# Designing a minibinder against a rolling circle replication-associated protein

The target is a bacterial rolling circle replication-associated protein, possibly just one domain of it. The binder is a helical minibinder of 69 residues.

Target sequence: MKLQEIRERTNYTYPLVASSKDVLCSWLSGQSAQYPYALTLTLKQTVQTNTALGSVNRSLKREDCIRIARRFQQKLNRQVFGKRAAESYGKGLRYMVVLEGERSDKRLHLHMAIGAVPRHIKPNVVVARIAAAKQLIVEIDTQYKVDIADSGWLEYIAKEATRNDTDNVLWELCN

Starting design: MFEKLLRMFFRARKKLSKRSGIKNFPKKIKAIKKKIKNYRFKFTDSQKSFLEFLIENLEQSYPEVIKKR

Here is the predicted structure of the unmutated complex.
Amino acid sequence: MKLQEIRERTNYTYPLVASSKDVLCSWLSGQSAQYPYALTLTLKQTVQTNTALGSVNRSLKREDCIRIARRFQQKLNRQVFGKRAAESYGKGLRYMVVLEGERSDKRLHLHMAIGAVPRHIKPNVVVARIAAAKQLIVEIDTQYKVDIADSGWLEYIAKEATRNDTDNVLWELCN
Amino acid sequence: MFEKLLRMFFRARKKLSKRSGIKNFPKKIKAIKKKIKNYRFKFTDSQKSFLEFLIENLEQSYPEVIKKR
């Protein structure tokens, strides 16, 4: 029996297409061992900007969130690996970054899955390094949360990554 | 380029719910694979991993149509 005849005889219909959330969640589940830390950063609602008439506050845009997240990554990489390794040799942690709240009246959040921590650095030191890096970024609010990533967190992040049928992953920050 | 590839990929995937999208899918996925190969040096390991996962996931979902390509 030819392949064409098999398709016609089975009355082949459109395959059931998994949602973007399902695909991302499945991929993240296979990566979970590589991202042991879950971080949520709350961003301030406005950023100070300079105009010809002086400083004004404006709402954060996606580009601001990317800039803030990149600066945080740079500070955290330096805190973990030291200045030379991070800045001259490009040493860095492994990240997945999701932006929450872009199309909402709620606060903006950055959710990060973090891995590739050197084995000699204990979890309590990682938490301290995250706090230190966070404090160096004025646009990040005092509220934050660091946990060990689990299946519930991965499902939440996959949901936020595809909320409002949009791609909310900041892929240029994911290594 | 990575986000452009994702948009192309998910747009092609969304069209698989239609008969015309299924017919055109092998050409679309071949074009996406070619762009991945051509721009591979610009992608991070996570980005490569996700793109490869997306391709494999789709090919496993439509083995008869995709495997012939």
């Amino acid at each position: 029996m030819k392949l064409q005849e098999i398709r016609e005889r089975t009355n082949y219909t459109y395959p059931l297409v998994a949602s973007s959330k399902d695909v991302l969640c499945s991929w993240l589940s296979g990566q979970s061992a590589q991202y042991p830390y879950a971080l949520t950063l709350t961003l301030k609602q406005t950023v100070q900007t300079n105009t010809a008439l002086g400083s004004v506050n404006r709402s954060l845009k996606r580009e601001d969130c990317i800039r803030i997240a990149r600066r945080f990554q740079q500070k955290l990489n330096r805190q973990v690996f030291g200045k030379r390794a991070a800045e001259s040799y490009g040493k860095g942690l492994r990240y997945m970054v999701v932006l929450e709240g872009e199309r909402s009246d709620k606060r903006l959040h950055l959710h990060m899955a973090i891995g590739a921590v050197p084995r000699h650095i204990k979890p309590n030191v990682v938490v301290a390094r995250i706090a230190a890096a966070k404090q160096l970024i004025v646009e990040i609010d005092t509220q934050y949360k660091v946990d060990i990533a689990d299946s519930g967190w991965l499902e939440y992040i996959a949901k936020e990554a595809t909320r409002n049928d949009t791609d909310n992953v900041l892929w240029e920050l994911c290594n | 380029m990575f986000e452009k590839l994702l948009r192309m990929f998910f747009r092609a995937r969304k069209k698989l719910s239609k008969r015309s999208g299924i017919k055109n899918f092998p050409k679309k996925i071949k074009a996406i694979k070619k762009k991945i190969k051509n721009y591979r040096f610009k992608f991070t390991d996570s980005q490569k991993s996700f793109l490869e996962f997306l391709i494999e996931n789709l090919e496993q979902s439509y083995p008869e149509v995709i495997k012939k390509r």

The site brings together the target's helix carrying Val23, Leu24 and Trp27, the loop before that helix, and the C-terminal stretch from Trp171 to Asn175. In the starting design, the binder's first helix lays Phe2 and Leu6 against target Trp171, while its third helix presents Phe50 and Phe53 to target Val23 and Trp27.

All structures here are computed, and all binding outcomes are predictions drawn from them, not measurements. Each variant is made from the running best, initially the starting design, and compared with it.

## L6S, L16I and Q47E

The binder with L6S, L16I and Q47E is predicted to underperform the running best by a wide margin. In the first helix, binder Leu6 rests on target Trp171, and binder Leu16 only grazes target Tyr14, Pro15 and Val17. In the third, binder Gln47 hydrogen-bonds to the Trp171 backbone.

The variant has no reliable placement on the target. Serine offers little nonpolar surface, and glutamate cannot donate a hydrogen bond as glutamine does. Either could matter, but the changes cannot be separated, and none is kept.

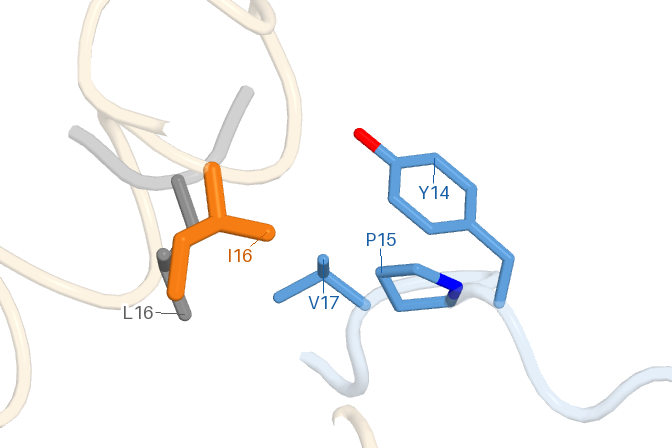
L16I near target Tyr14, Pro15 and Val17, with the old side chain in gray, the new one in orange and target residues in blue. Only one of the repeated predictions is pictured each time, with dashes for its possible hydrogen bonds; the text goes by what most predictions agree on, which may be fewer bonds.

## T44P

The model suggests that T44P leaves affinity lower than before. Binder Thr44, in the loop leading into the third helix, hydrogen-bonds to the backbone of target Cys174 and lies against Cys174 and Asn175. With proline, no convincing complex emerges. Proline has neither a hydroxyl nor a backbone NH, and it restricts the loop, so it probably disrupts this hold on the target's C-terminus. Threonine stays.

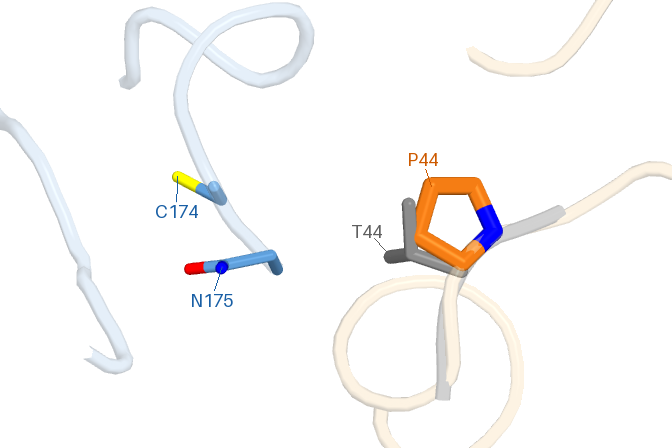
T44P beside target Cys174 and Asn175.

## Y62F

Variant Y62F brings no change in predicted affinity. Binder Tyr62, in the third helix, sits against target Pro15. Phenylalanine keeps that contact and also reaches target Leu16. The hydroxyl appears dispensable, but the extra contact brings no evident benefit, so the change is not adopted.

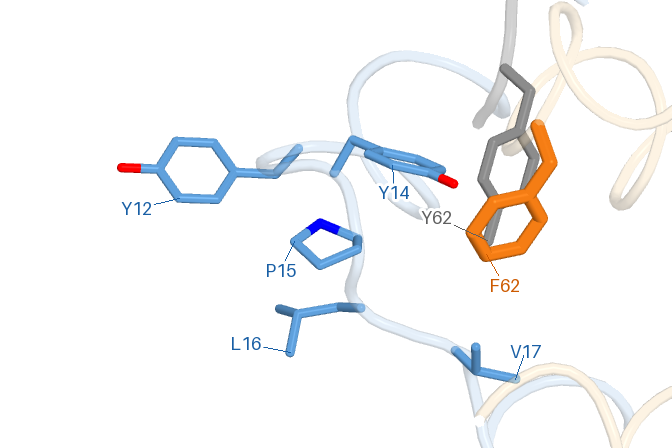
Y62F with target Tyr12, Tyr14, Pro15, Leu16 and Val17.

## L6F

The binder with L6F is expected to bind less well than the running best. Where binder Leu6 meets the indole of target Trp171, the phenylalanine variant yields no dependable binding geometry. A flat, rigid ring may fit this spot less comfortably than a branched aliphatic chain, though the contacts do not establish a cause. Leucine is retained.

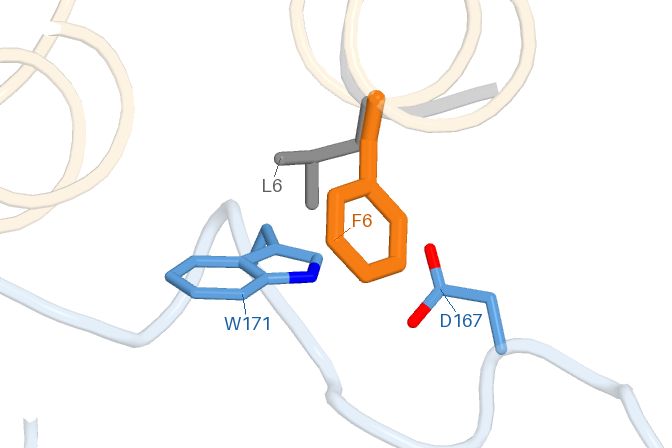
L6F near target Asp167 and Trp171.

## K18M, F53Y and Y62W

The model suggests that K18M, F53Y and Y62W together leave affinity about where it was. In the first helix, binder Lys18 brushes target Tyr14, whereas methionine finds no consistent partner. Binder Tyr53 preserves the phenylalanine's packing on target Val23, Ser26 and Trp27 and adds a hydrogen bond to Ser26. Binder Trp62 leaves target Pro15 for Arg7, and the binder shifts on the site.

Position 53 seems to accommodate either ring, although gains and losses could be cancelling here. The running best is unchanged.

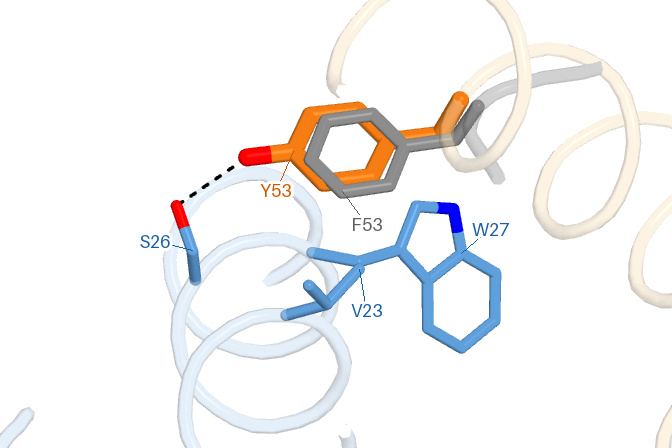
F53Y against target Val23, Ser26 and Trp27.

## R19L and S46W

Combining R19L and S46W gives a loss in predicted affinity. Binder Arg19, in the loop after the first helix, only skims target Tyr14. Binder Ser46, early in the third helix, is far more involved: it nestles against target Trp27 and Asn175 and hydrogen-bonds to Tyr35, Arg94 and the Asn175 backbone.

The variant cannot be placed with confidence. Putting an indole in that close polar setting is the likelier problem, although R19L may contribute. Both are dropped.

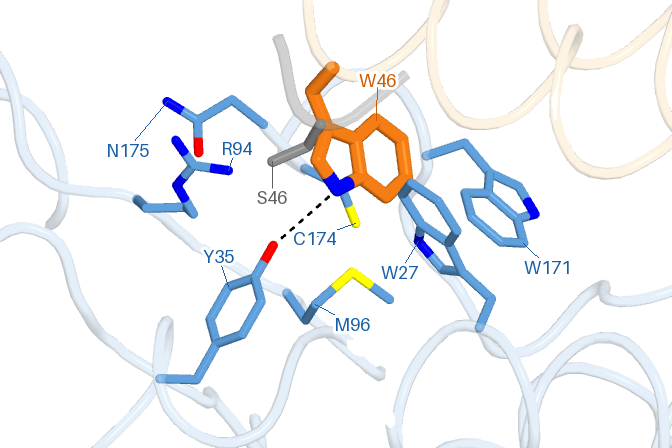
S46W among target Trp27, Tyr35, Arg94, Trp171, Cys174 and Asn175.

## L16Y, R19H and Q47T

The binder with L16Y, R19H and Q47T falls short of the running best in the prediction. Binder Leu16 and Arg19 make only glancing contacts around target Tyr14, while binder Gln47 bonds to the Trp171 backbone. The variant's position on the target is uncertain. Threonine may be too short to make glutamine's bond, which would fit the earlier loss involving Q47E, but both variants also alter binder Leu16. Nothing is carried forward.

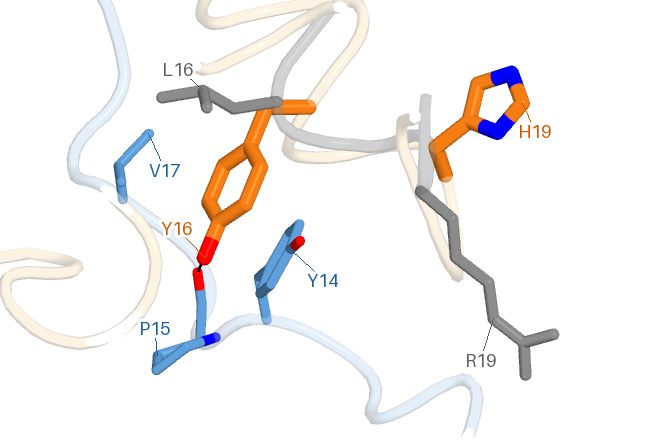
L16Y and R19H near target Tyr14, Pro15 and Val17.

## L6W

The model suggests that L6W leaves affinity essentially unchanged. Binder position 6 trades leucine's contact with target Trp171 for tryptophan's with Asp167. The binder shifts, and its Phe10 gains contact with target Val23.

Since tryptophan is larger than phenylalanine, bulk alone cannot explain the L6F result. The rearrangement may compensate for what is given up at Trp171. Leucine remains in place.

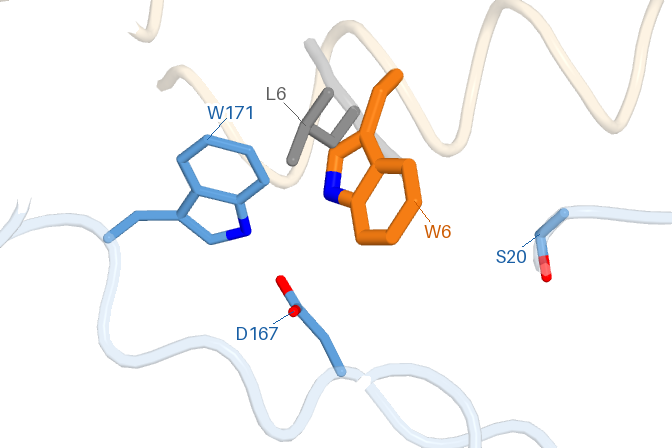
L6W with target Ser20, Asp167 and Trp171.

## S17N

Variant S17N shows no real change in computed affinity. Binder Ser17, in the first helix, lightly touches target Tyr14. Asparagine, in a shifted complex, touches target Val17 just as lightly. Exchanging small polar residues at this margin seems to matter little, and serine is kept.

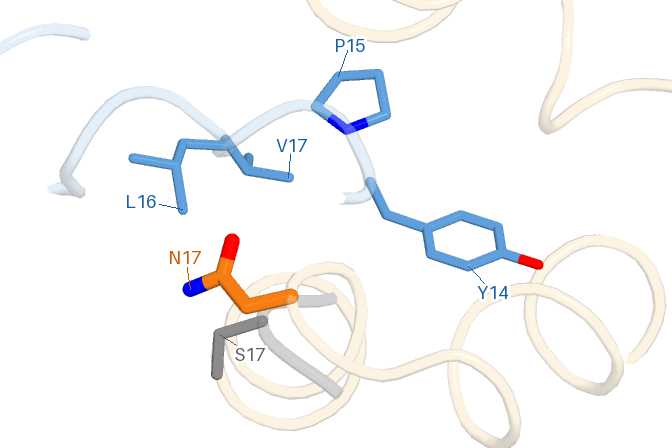
S17N beside target Tyr14, Pro15, Leu16 and Val17.

## E3M

The binder with E3M is predicted to match the running best. Binder Glu3, at the start of the first helix, sits close to target Glu172, pairing like charges. Methionine removes that pairing and leans on target Trp171, but binder Tyr62 loses target Pro15. Removing the charge and adding a flexible hydrophobe is apparently not enough, and the change is set aside.

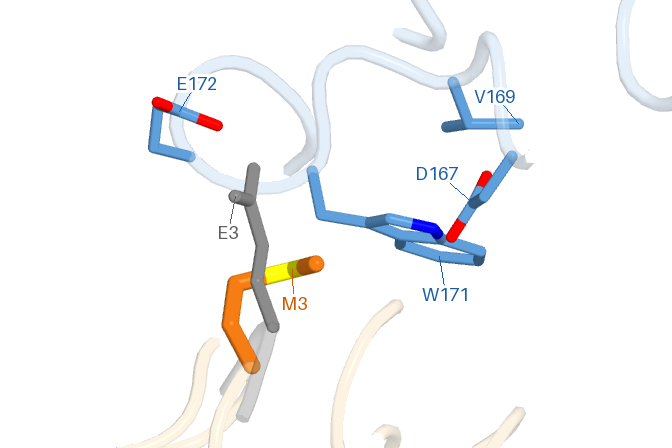
E3M near target Asp167, Val169, Trp171 and Glu172.

## S61E and E64A

The model suggests that S61E with E64A leaves affinity much as it was. Neither original residue, late in the binder's third helix, holds a steady contact. Binder Glu61 just reaches target Val17 and Ala18, and Ala64 has no regular partner. As the binder shifts, its Arg13 gains a hydrogen bond to the backbone of target Ser19, while its Tyr62 loses Pro15. These exchanges seem to balance, and neither change is retained.

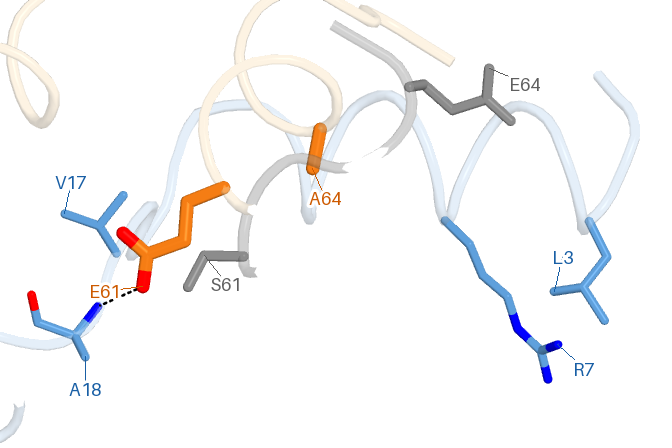
S61E and E64A with target Leu3, Arg7, Val17 and Ala18.

## R13M and S49V

Pairing R13M with S49V gives a large loss in predicted affinity. Binder Arg13, in the first helix, lies on target Val17 and hydrogen-bonds to the Ala18 backbone. Binder Ser49, in the third, both touches and hydrogen-bonds to target Trp27.

No trustworthy complex is obtained. Both replacements remove polar groups, so the variant plausibly loses an anchor on each helix, though their shares of the loss are unknown. Both are discarded.

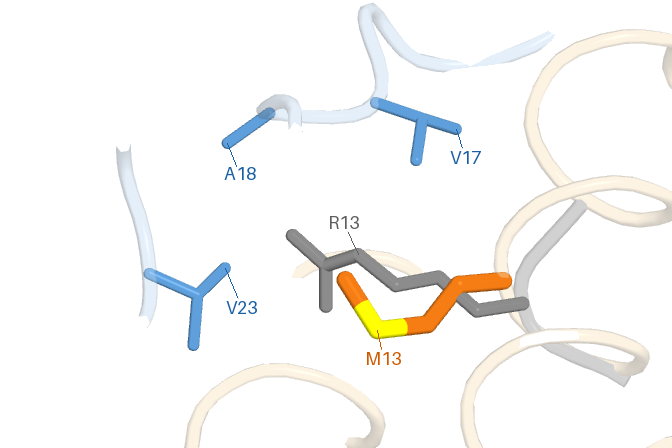
R13M near target Val17, Ala18 and Val23, with the variant laid onto the earlier design's pose.

## E3Y

The binder with E3Y is predicted to outbind the running best. In place of the glutamate facing target Glu172, binder Tyr3 packs against target Arg9, Tyr12, Trp171 and Glu172, and hydrogen-bonds to Glu172 and the Trp171 backbone. The binder repositions, bringing its Asn57 onto target Val23. Meanwhile, binder Ile22, Ser46 and Tyr62 give up packing on target Tyr14, Asn175 and Pro15, respectively.

Methionine also removed the charge, without a predicted gain, so tyrosine's advantage probably comes from combining a broad ring with a hydrogen-bonding hydroxyl. This variant becomes the running best.

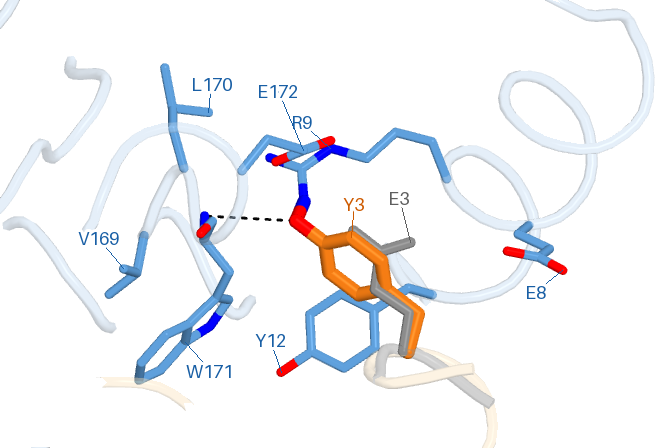
E3Y among target Arg9, Tyr12, Trp171 and Glu172, with the old binder laid onto the new pose.

## P63A and E64R

The model suggests that P63A with E64R raises affinity further. Neither binder Pro63 nor Glu64 has a steady target contact, and nor does the new Ala63. Arg64, however, lies along target Leu16 and hydrogen-bonds to its backbone. The binder moves again: its Arg13 re-forms the bond to the Ala18 backbone, and its Leu16 and Ser17 settle on target Val17, while its Leu54 leaves target Val23.

Arginine's reach and donor groups suit an exposed loop backbone, and replacing proline may regularize the third helix. Neither change is tested alone, and both join Tyr3 in the running best.

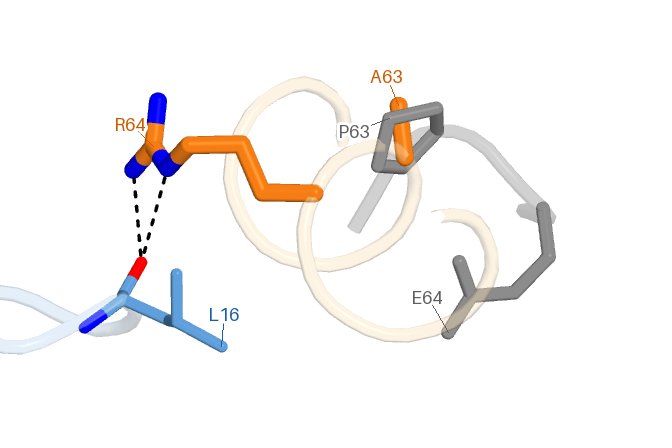
E64R and P63A near target Leu16, with the old binder laid onto the new pose.

## L6G and S49E

Variant L6G with S49E shows a steep drop in computed affinity. In the running best, binder Leu6 now only brushes target Asp167 and Trp171, while binder Ser49 still touches and bonds to Trp27. The variant has no well-defined placement. Glycine may destabilize the first helix, and glutamate may be too long to reproduce serine's bond. The pair leaves the cause unresolved, and neither is kept.

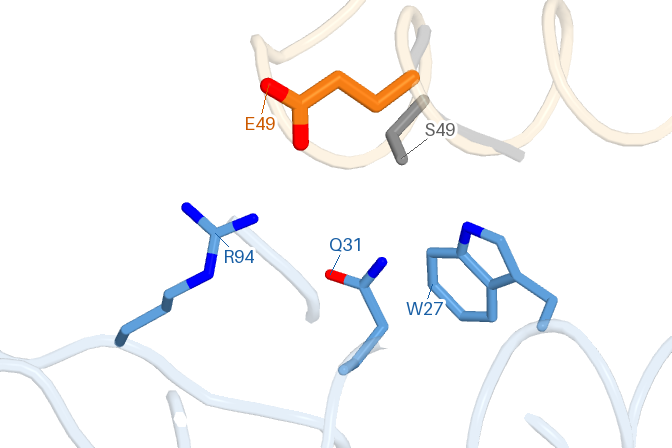
S49E near target Trp27, Gln31 and Arg94, with the variant laid onto the earlier design's pose.

## F10Y, G21K and S49D

The binder with F10Y, G21K and S49D is expected to bind more tightly than the running best. In the first helix, binder Phe10 packs on target Ser20, which tyrosine only grazes. Position 21, in the following loop, has no consistent contact as glycine or lysine. Binder Asp49 keeps serine's packing and hydrogen bond with target Trp27.

A short carboxylate is a reasonable acceptor for an indole NH, and its tolerance here suggests that negative charge alone did not undo the S49E variant. Still, these contacts do not explain the gain. All three changes are carried forward.

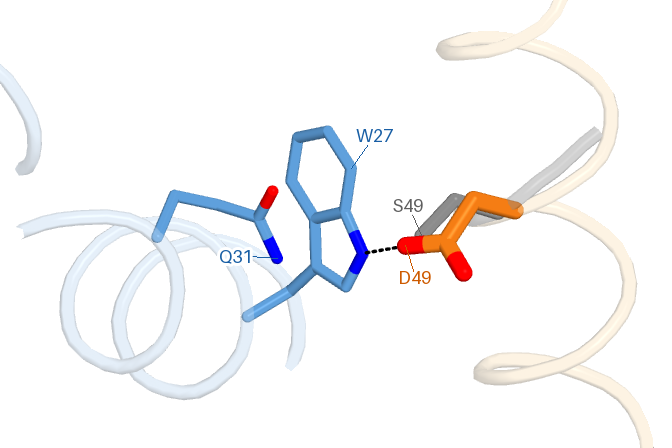
S49D beside target Trp27 and Gln31.

## The final design

That variant is the best overall, carrying E3Y, F10Y, G21K, S49D, P63A and E64R. Its predicted binding is far stronger than the starting design's, and its interface is modelled with confidence.

Final sequence: MFYKLLRMFYRARKKLSKRSKIKNFPKKIKAIKKKIKNYRFKFTDSQKDFLEFLIENLEQSYARVIKKR

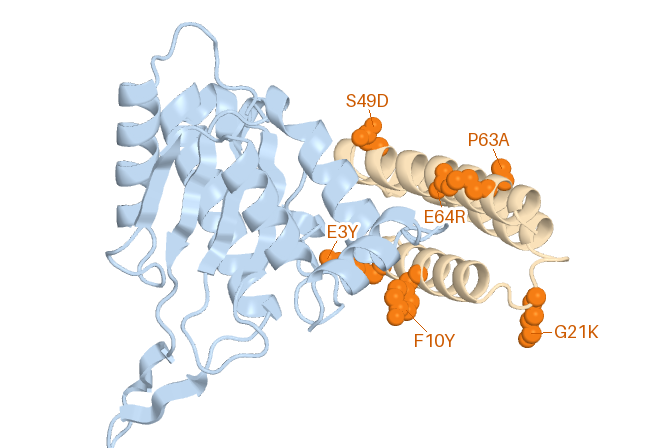
The whole final complex, with the target in pale blue, the binder in pale orange and side chains that differ from the start as orange spheres.

## What this target wants from a binder

The predictions favor aromatic packing around target Trp27 and Trp171. Binder Phe50 spans both and also meets Leu24, Phe2 rests on Trp171, and Phe53 covers Val23, Ser26 and Trp27. The clearest single gain is tyrosine at binder position 3, which packs and hydrogen-bonds at target Trp171 and Glu172.

Around that core, the favored designs bond to the target's backbone: binder Thr44 to Cys174, Ser46 to Asn175, Gln47 to Trp171, Arg13 to Ala18 and Arg64 to Leu16. That suggests compact hydroxyl side chains at 44 and 46, and longer donors at 13, 47 and 64. Position 49 appears to suit a short polar residue, serine or aspartate, that can bond to target Trp27.

The predictions argue directly against proline at binder position 44 and phenylalanine at 6. With less certainty, since these come from combined changes, they also discourage serine or glycine at 6, bulk at 46, valine or glutamate at 49, and replacing binder Arg13 or Gln47.